# Reading an antibody interface with a Desulfobotulus response regulator

An aspartate on a loop of the target meets an asparagine, an arginine, a threonine and a phenylalanine of the starting antibody Fv, all at once. The target is the two-component chemotaxis response regulator CheY/DesR from Desulfobotulus, possibly a single domain of it. All structures and outcomes here are computed predictions, untested by experiment.

Target sequence: MRKIRSIVVDDEAHIRLFLRTVLQRAGLDVVGEAVNGDEGLLLVEKEMPDLVLMDINMPVKTGDEVIADMKRRSPMSKIIMLTSVADAGTITRCIEAGADDYIRKDTPYQEMAALIKEIIGDMEVEV

Starting design: VH: QVQLVQSGAEVKKPGSSVKVSCKASGYTITEFNISWVRQAPGQGLEWIGGINIYRGTTNYNAKFQGRVTITVDKSTTTAYMELSSLRSEDTAVYFCARVDTGSGLFLMDVWGQGTTVTVSS VL: DIQMTQSPSSLSASVGDRVTITCKASQSIDVLLAWYQQKPGKAPKFLIYAASFRYSGVPDRFSGSGSGTDFTLTISSLQPEDFATYFCQQFYDDPWTFGQGTKLEIK

Predicted starting complex, target first:
């Protein structure tokens, strides 16, 4: 069984480290990281990942603008957002732009890893 | 300025209850969790439990389960920790701490000044 | 519960010294470890999160490292204001647990 190939998009190094840790614990291969939406778009086009895990709030571009472009460049990539309490309006826009799911940032580490395992389990059945 | 201000010191008899308050200011309280940690004299820190204010859910260290209740009054931006059936070993300084969950990490980044609770007969 | 064991329990050092404090977890906690500084009569002060990242306003003489079970806090050039007790804390699983503390005394 091949590993699900994933990328992480977040502008803060400690968040990228955390997300890499979560993905690796869930059994995914982290093939790249990006610090902003523009880097993320280039990385998605280059790597054609199975999964993108990204923070909904990044400077410069809004998450919904980035998601729409990512879906155009790699339609097969599943895009999962990390969201917070303050992001309800942005969540709606991102779902409309093509985001596949979201995980709340106030989810404890063990629960977040379990949610990722559930998501990749569904992907393996569909692939 | 982000601040947590706790209620004053308490002297209690064994078997009674104590309710410590923690007034939050300078930030939107529903965007953060609150945790409670205690420190017995000359000893280390012990996590009691916490509350996710947005979800309205509590989580307790099993050691205190059945004796502790953590609540929040959103209208006064005040968290409370009530510990019942007090024993002499509950003598400690009780701290509240704000928990930043915005990164997916749980950071106890701002602490109250502490409330001394003394349990004696 | 995940046990966090610090060493040494106490140490004495001079201003300017390099100080190293260790913390060992009873099982892997990945990088889900924090460090705190506590002065007598005061609340703990947050220093390091995710094992190696300094919290805002923490001087760069403080650094953290490690993953899995073995973690280190280093103060590269000790200052008079650094005398305190230092605690590690895991947030990998419930209940969150702290090390027993390391008391740092300045000569």
């Amino acid at each position: 069984m091949r590993k699900i190939r994933s990328i992480v998009v977040d502008d803060e190094a400690h968040i990228r480290l955390f997300l890499r840790t979560v993905l690796q614990r869930a059994g995914l291969d982290v093939v790249g990281e990006a610090v902003n939406g523009d880097e993320g778009l280039l990385l998605v086009e280059k790597e054609m990942p199975d999964l993108v895990l990204m923070d909904i709030n990044m400077p410069v571009k809004t998450g919904d603008e980035v998601i729409a472009d990512m879906k155009r460049r790699s339609p097969m990539s599943k895009i999962i957002m990390l969201t917070s309490v303050a992001d309800a309006g942005t969540i709606t826009r991102c779902i409309e732009a093509g985001a596949d799911d979201y995980i709340r940032k106030d989810t404890p580490y063990q629960e977040m890893a379990a949610l990722i395992k559930e998501i990749i389990g569904d992907m393996e059945v569909e692939v | 300025q982000v601040q947590l201000v706790q209620s004053g010191a308490e002297v209690k008899k064994p078997g009674s209850s104590v309710k410590v308050s923690c007034k939050a200011s300078g930030y939107t309280i529903t965007e953060f969790n609150i945790s409670w940690v205690r420190q017995a004299p000359g000893q280390g820190l012990e996590w009691i439990g916490g509350i996710n204010i947005y979800r309205g859910t509590t989580n307790y260290n099993a050691k205190f389960q059945g004796r502790v209740t953590i609540t929040v009054d959103k209208s006064t931006t005040t968290a409370y920790m009530e510990l019942s059936s007090l024993r002499s070993e509950d003598t400690a300084v009780y701290f509240c701490a704000r928990v930043d969950t915005g990164s997916g990490l749980f950071l106890m980044d701002v602490w109250g000044q502490g409330t001394t609770v003394t349990v004696s007969s | 519960d995940i046990q966090m064991t610090q060493s040494p329990s106490s140490l004495s050092a001079s201003v300017g010294d390099r100080v190293t404090i260790t913390c060992k977890a009873s099982q892997s906690i990945d990088v889900l470890l924090a460090w705190y500084q506590q002065k007598p009569g005061k609340a703990p002060k947050f220093l390091i999160y995710a094992a190696s990242f300094r919290y805002s306003g923490v001087p760069d003489r403080f650094s953290g490292s490690g993953s899995g079970t073995d973690f280190t806090l280093t103060i590269s050039s000790l200052q008079p204001e650094d005398f305190a007790t230092y605690f590690c804390q895991q947030f990998y699983d419930d209940p969150w647990t702290f090390g027993q503390g390391t008391k740092l005394e300045i000569k």

Binder residues carry VH or VL, and target residues have no chain label. Numbering is sequential along each chain. Each variant is compared with the reference, the best design so far.

## VH T30M

VH T30, in CDR-H1, makes no lasting contact with the target. What happens when a longer, nonpolar methionine replaces it?

The variant scores far below the reference, and its position on the target becomes uncertain. The contacts do not explain this.

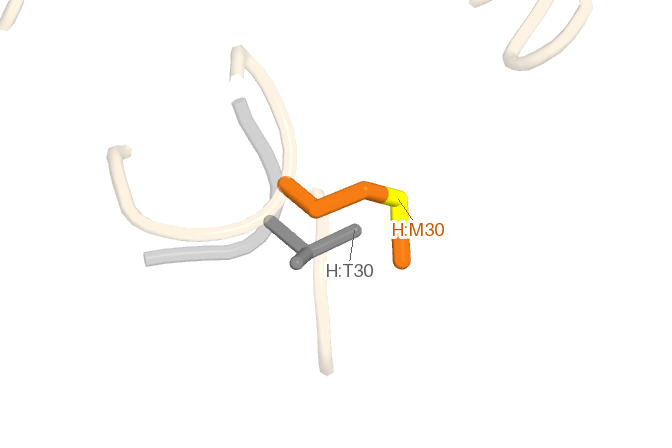
VH T30M is laid onto the reference pose, with the old side chain gray and the new one orange; target residues, blue in other close-ups, are too distant to draw. These views use one predicted model apiece and draw its polar contacts as dashes; the discussion ignores those that don't recur across predictions.

## VL F53H

VL F53, in CDR-L2, lies against A13, H14 and L17 on a target helix. How does a histidine ring fare there?

The modelled interaction gets much weaker, with no reliable binding arrangement. Histidine is smaller and more polar, so it probably suits the nonpolar A13 and L17 poorly.

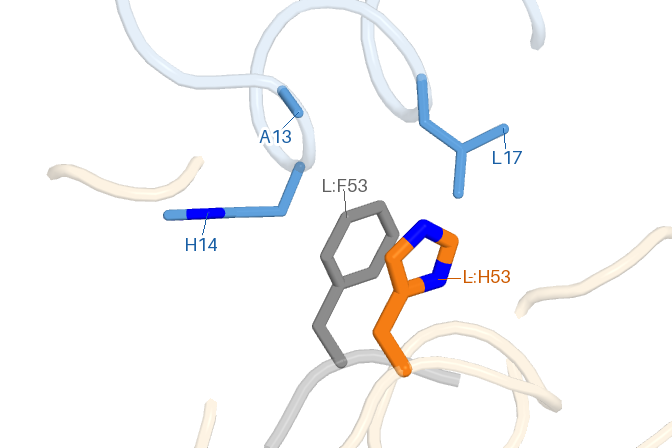
VL F53H is shown beside target A13, H14 and L17.

## VL F53V

Valine offers the same patch a compact, branched, nonpolar side chain in place of VL F53. What does that trade do?

It too scores far below the reference and leaves the pose unsettled. Nonpolar character alone seems insufficient, perhaps because valine cannot span the patch.

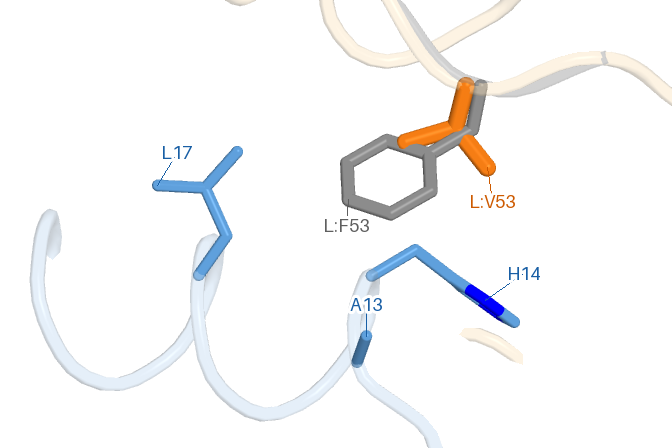
VL F53V is laid onto the reference pose near target A13, H14 and L17.

## VL D30I

In CDR-L1, VL D30 touches T21 and hydrogen bonds to Y109. What follows from putting isoleucine here?

The predicted effect is strongly negative, and no dependable pose emerges. Isoleucine's side chain cannot make that hydrogen bond, and losing a negative charge near the target's R25 may add to the cost.

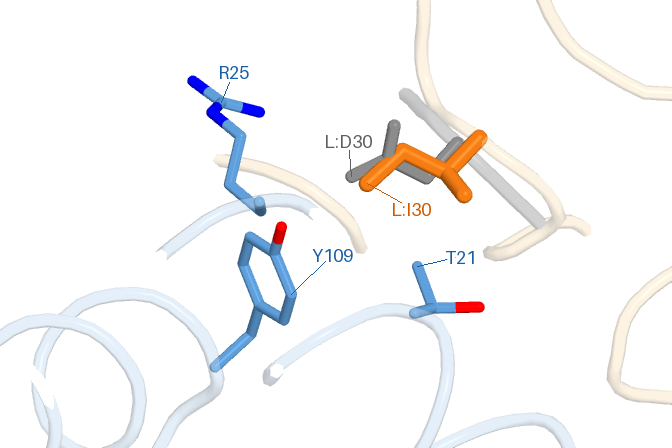
VL D30I appears with target T21, R25 and Y109.

## VH E31M

VH E31, in CDR-H1, has no consistent partner on the target. Does exchanging its charge for methionine matter?

This variant is predicted to bind far more weakly, and its placement is unclear. No lost contact accounts for the drop.

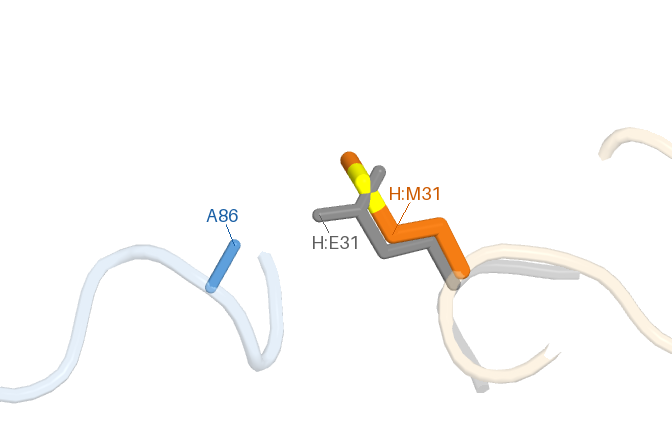
VH E31M is drawn near target A86.

## VH T30D

Aspartate now replaces VH T30, which lacks a steady target contact. How does a short, charged residue do?

Like methionine, it scores far below the reference, without a trustworthy pose. Since such different replacements both fare badly, threonine may help shape the loop.

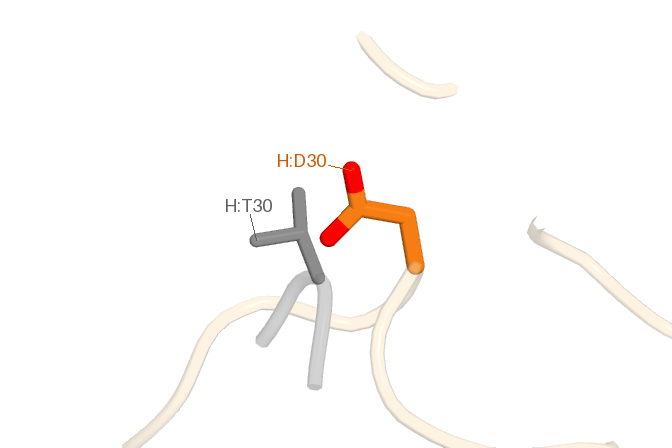
VH T30D is shown with no target residue near enough to draw.

## VL Y92F

VL Y92, in CDR-L3, rests against R25 and Y109, hydrogen bonds to R25 and has a backbone hydrogen bond with Q110. What happens when phenylalanine removes its hydroxyl?

The modelled interaction gets stronger, and this variant becomes the reference. VL F92 loses the hydrogen bond to R25 but keeps the other contacts and also packs against Q110. Without a hydroxyl to satisfy, the ring may settle more comfortably.

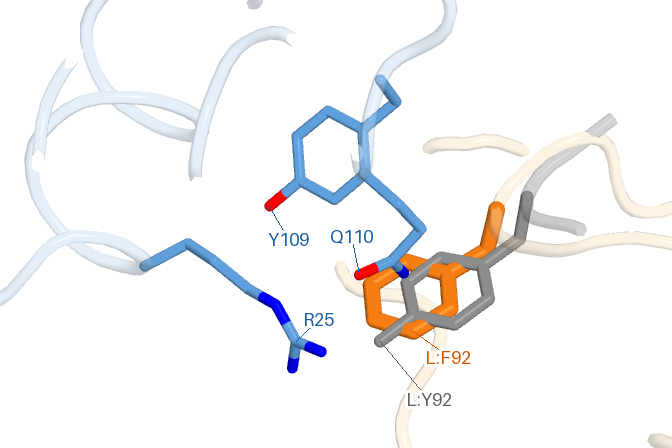
VL Y92F sits among target R25, Y109 and Q110.

## VL Y49T

The framework residue VL Y49 leans against H14. What comes of threonine, which keeps a hydroxyl but has no ring?

Predicted binding is much weaker, and the binder cannot be placed with confidence. Threonine is probably too short to cover the face of H14.

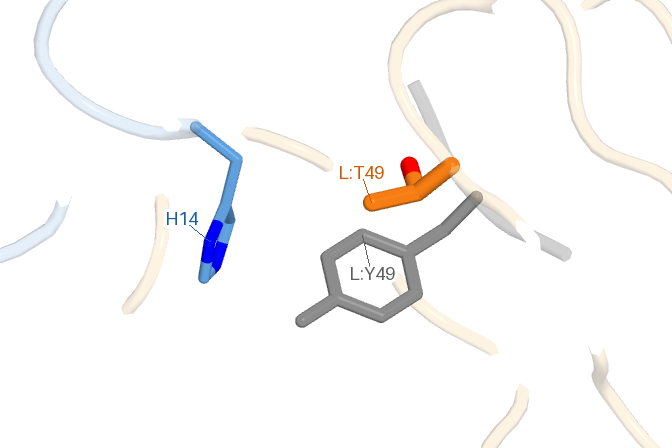
VL Y49T is shown next to target H14.

## VH R55Y

VH R55, in CDR-H2, forms a salt bridge with D106 and a hydrogen bond with T107, but sits near the similarly charged R104. How does neutral tyrosine shift the balance?

The predicted effect is sharply negative, leaving no well-defined pose. The bonds to D106 and T107 appear to be worth more than any relief from repulsion by R104.

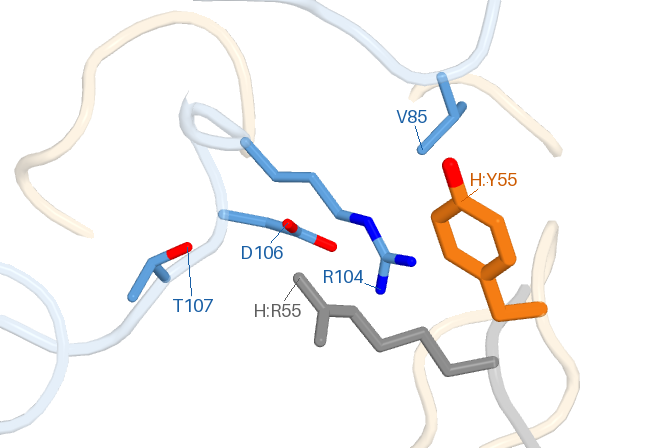
VH R55Y appears with target V85, R104, D106 and T107.

## VL L32F

VL L32, in CDR-L1, touches the rings of F18 and Y109. What does a larger, aromatic phenylalanine do here?

The variant scores below the reference. VL F32 keeps both neighbors and reaches T21, but VL F92 loses its packing against Q110. The extra bulk may nudge the adjacent loop, so a local gain comes at a cost elsewhere.

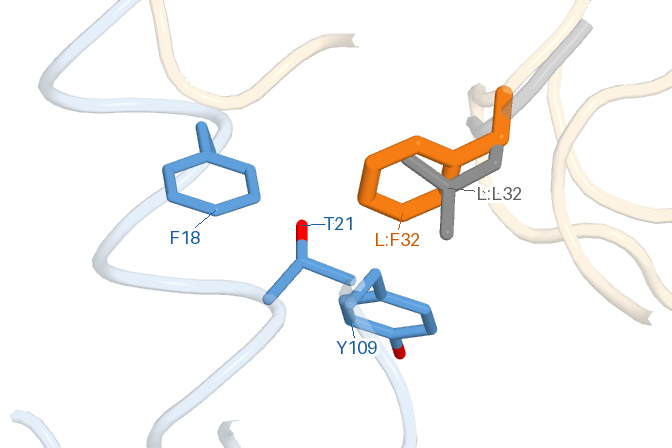
VL L32F is drawn with target F18, T21 and Y109.

## VH G102R

VH G102, in CDR-H3, makes a backbone hydrogen bond with K105. What happens when it becomes a long, positive arginine?

The design is predicted to bind more tightly, and the change joins VL Y92F in the reference. VH R102 shows only the same backbone bond, so the contacts leave the gain unexplained. One possibility is that replacing flexible glycine steadies the loop.

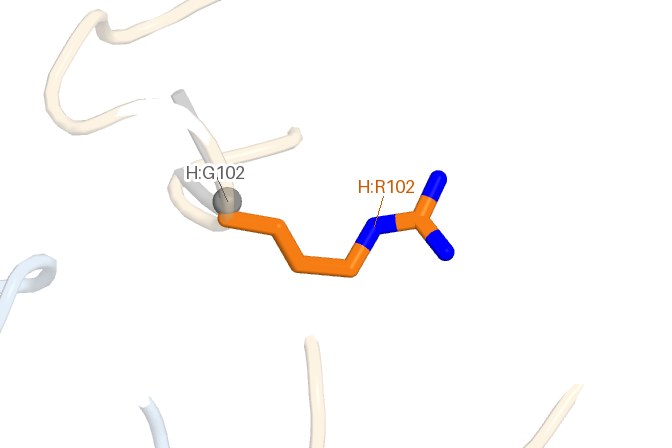
VH G102R is shown without any target residue close enough to draw.

## VH G104Q

Further along CDR-H3, VH G104 just grazes F18 and K105. How does this glycine respond to becoming glutamine?

The modelled interaction gets far weaker, and the pose is no longer reliable. There may be no room for the side chain, or the loop may need a bend that glycine adopts most easily.

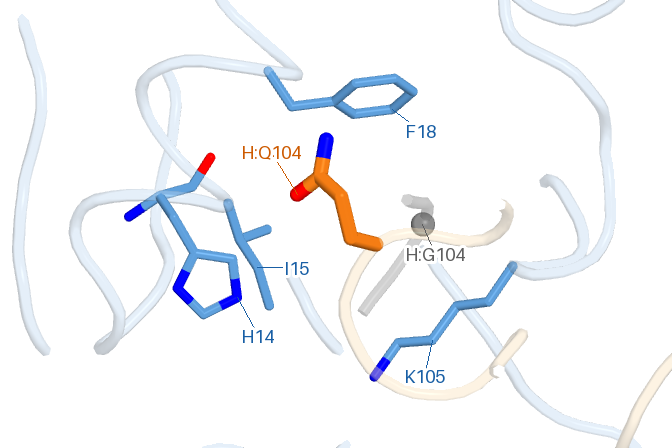
VH G104Q appears near target H14, I15, F18 and K105.

## VH L105Y

VH L105, also in CDR-H3, lies against H14 and F18. What does tyrosine bring to this stretch of helix?

The predicted effect is positive, and the change is carried into the reference. VH Y105 still touches both residues and adds hydrogen bonds to their backbone, although VL L32 loses contact with F18. A ring with a polar tip probably suits a surface offering both aromatic side chains and accessible backbone.

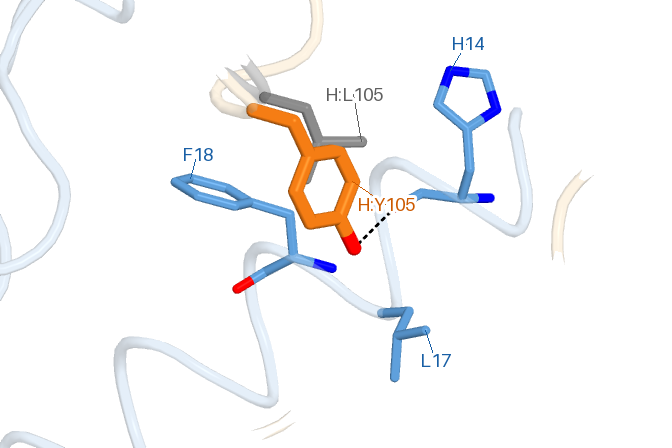
VH L105Y is shown against target H14, L17 and F18.

## VL F53L

VL F53 still covers A13, H14 and L17. How does leucine, nonpolar and longer than valine, compare?

It scores far below the reference. VL L53 retains only H14. Elsewhere VL L32 regains F18, but VL V31 loses L17 and VH Y54 loses V85. Together with histidine and valine, this suggests that the patch needs a side chain both broad and nonpolar, which may help seat the whole Fv.

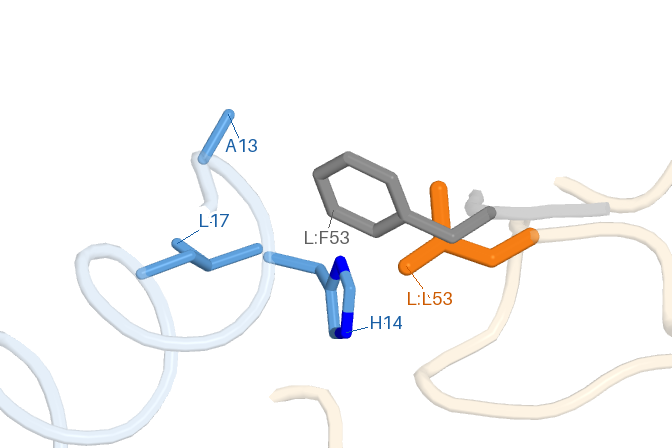
VL F53L is drawn beside target A13, H14 and L17.

## VH R102E

VH R102 holds K105 through a backbone hydrogen bond. What does reversing its charge with glutamate do?

Predicted binding is about the same, so the reference keeps arginine. VH E102 preserves the backbone bond and adds a salt bridge with K105 and a hydrogen bond to S84. These may only repay the cost of shedding water. Similar results for opposite charges fit the idea that having a side chain matters more here than its charge.

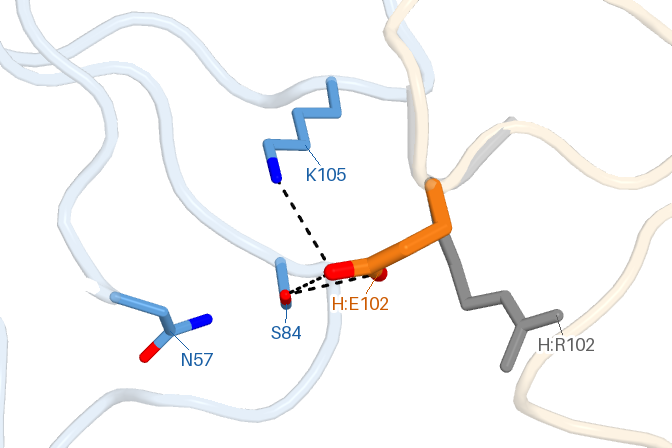
VH R102E appears with target N57, S84 and K105.

## The design with VL Y92F, VH G102R and VH L105Y

The best design carries these three changes. It scores far above the start, and its interface is predicted with confidence.

Final design: VH: QVQLVQSGAEVKKPGSSVKVSCKASGYTITEFNISWVRQAPGQGLEWIGGINIYRGTTNYNAKFQGRVTITVDKSTTTAYMELSSLRSEDTAVYFCARVDTRSGYFLMDVWGQGTTVTVSS VL: DIQMTQSPSSLSASVGDRVTITCKASQSIDVLLAWYQQKPGKAPKFLIYAASFRYSGVPDRFSGSGSGTDFTLTISSLQPEDFATYFCQQFFDDPWTFGQGTKLEIK

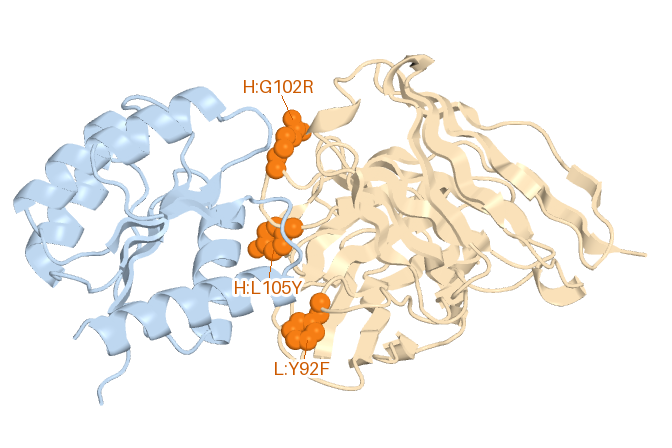
The final complex shows the target in pale blue and the binder in pale orange, with side chains that differ from the start as orange spheres.

Along the target helix from A13 to F18, the predictions favor aromatic rings: phenylalanine at VL 53, tyrosine at VL 49, and tyrosine at VH 105, where it can also bond to backbone. Around T21, R25, Y109 and Q110, they favor aspartate at VL 30, leucine at VL 32 and phenylalanine at VL 92.

On the target loop around D106, they favor arginine at VH 55 for its salt bridge, alongside VH N52, VH T101 and VH F106, which are not varied here. VH 102 accepts arginine or glutamate, both keeping the backbone bond to K105.

The predictions argue against shrinking the rings at VL 49 and VL 53, removing the charges at VL 30 and VH 55, and adding bulk at VL 32 or VH 104. They also favor keeping VH T30 and VH E31, where the changes tried are costly even though neither residue steadily touches the target at the start.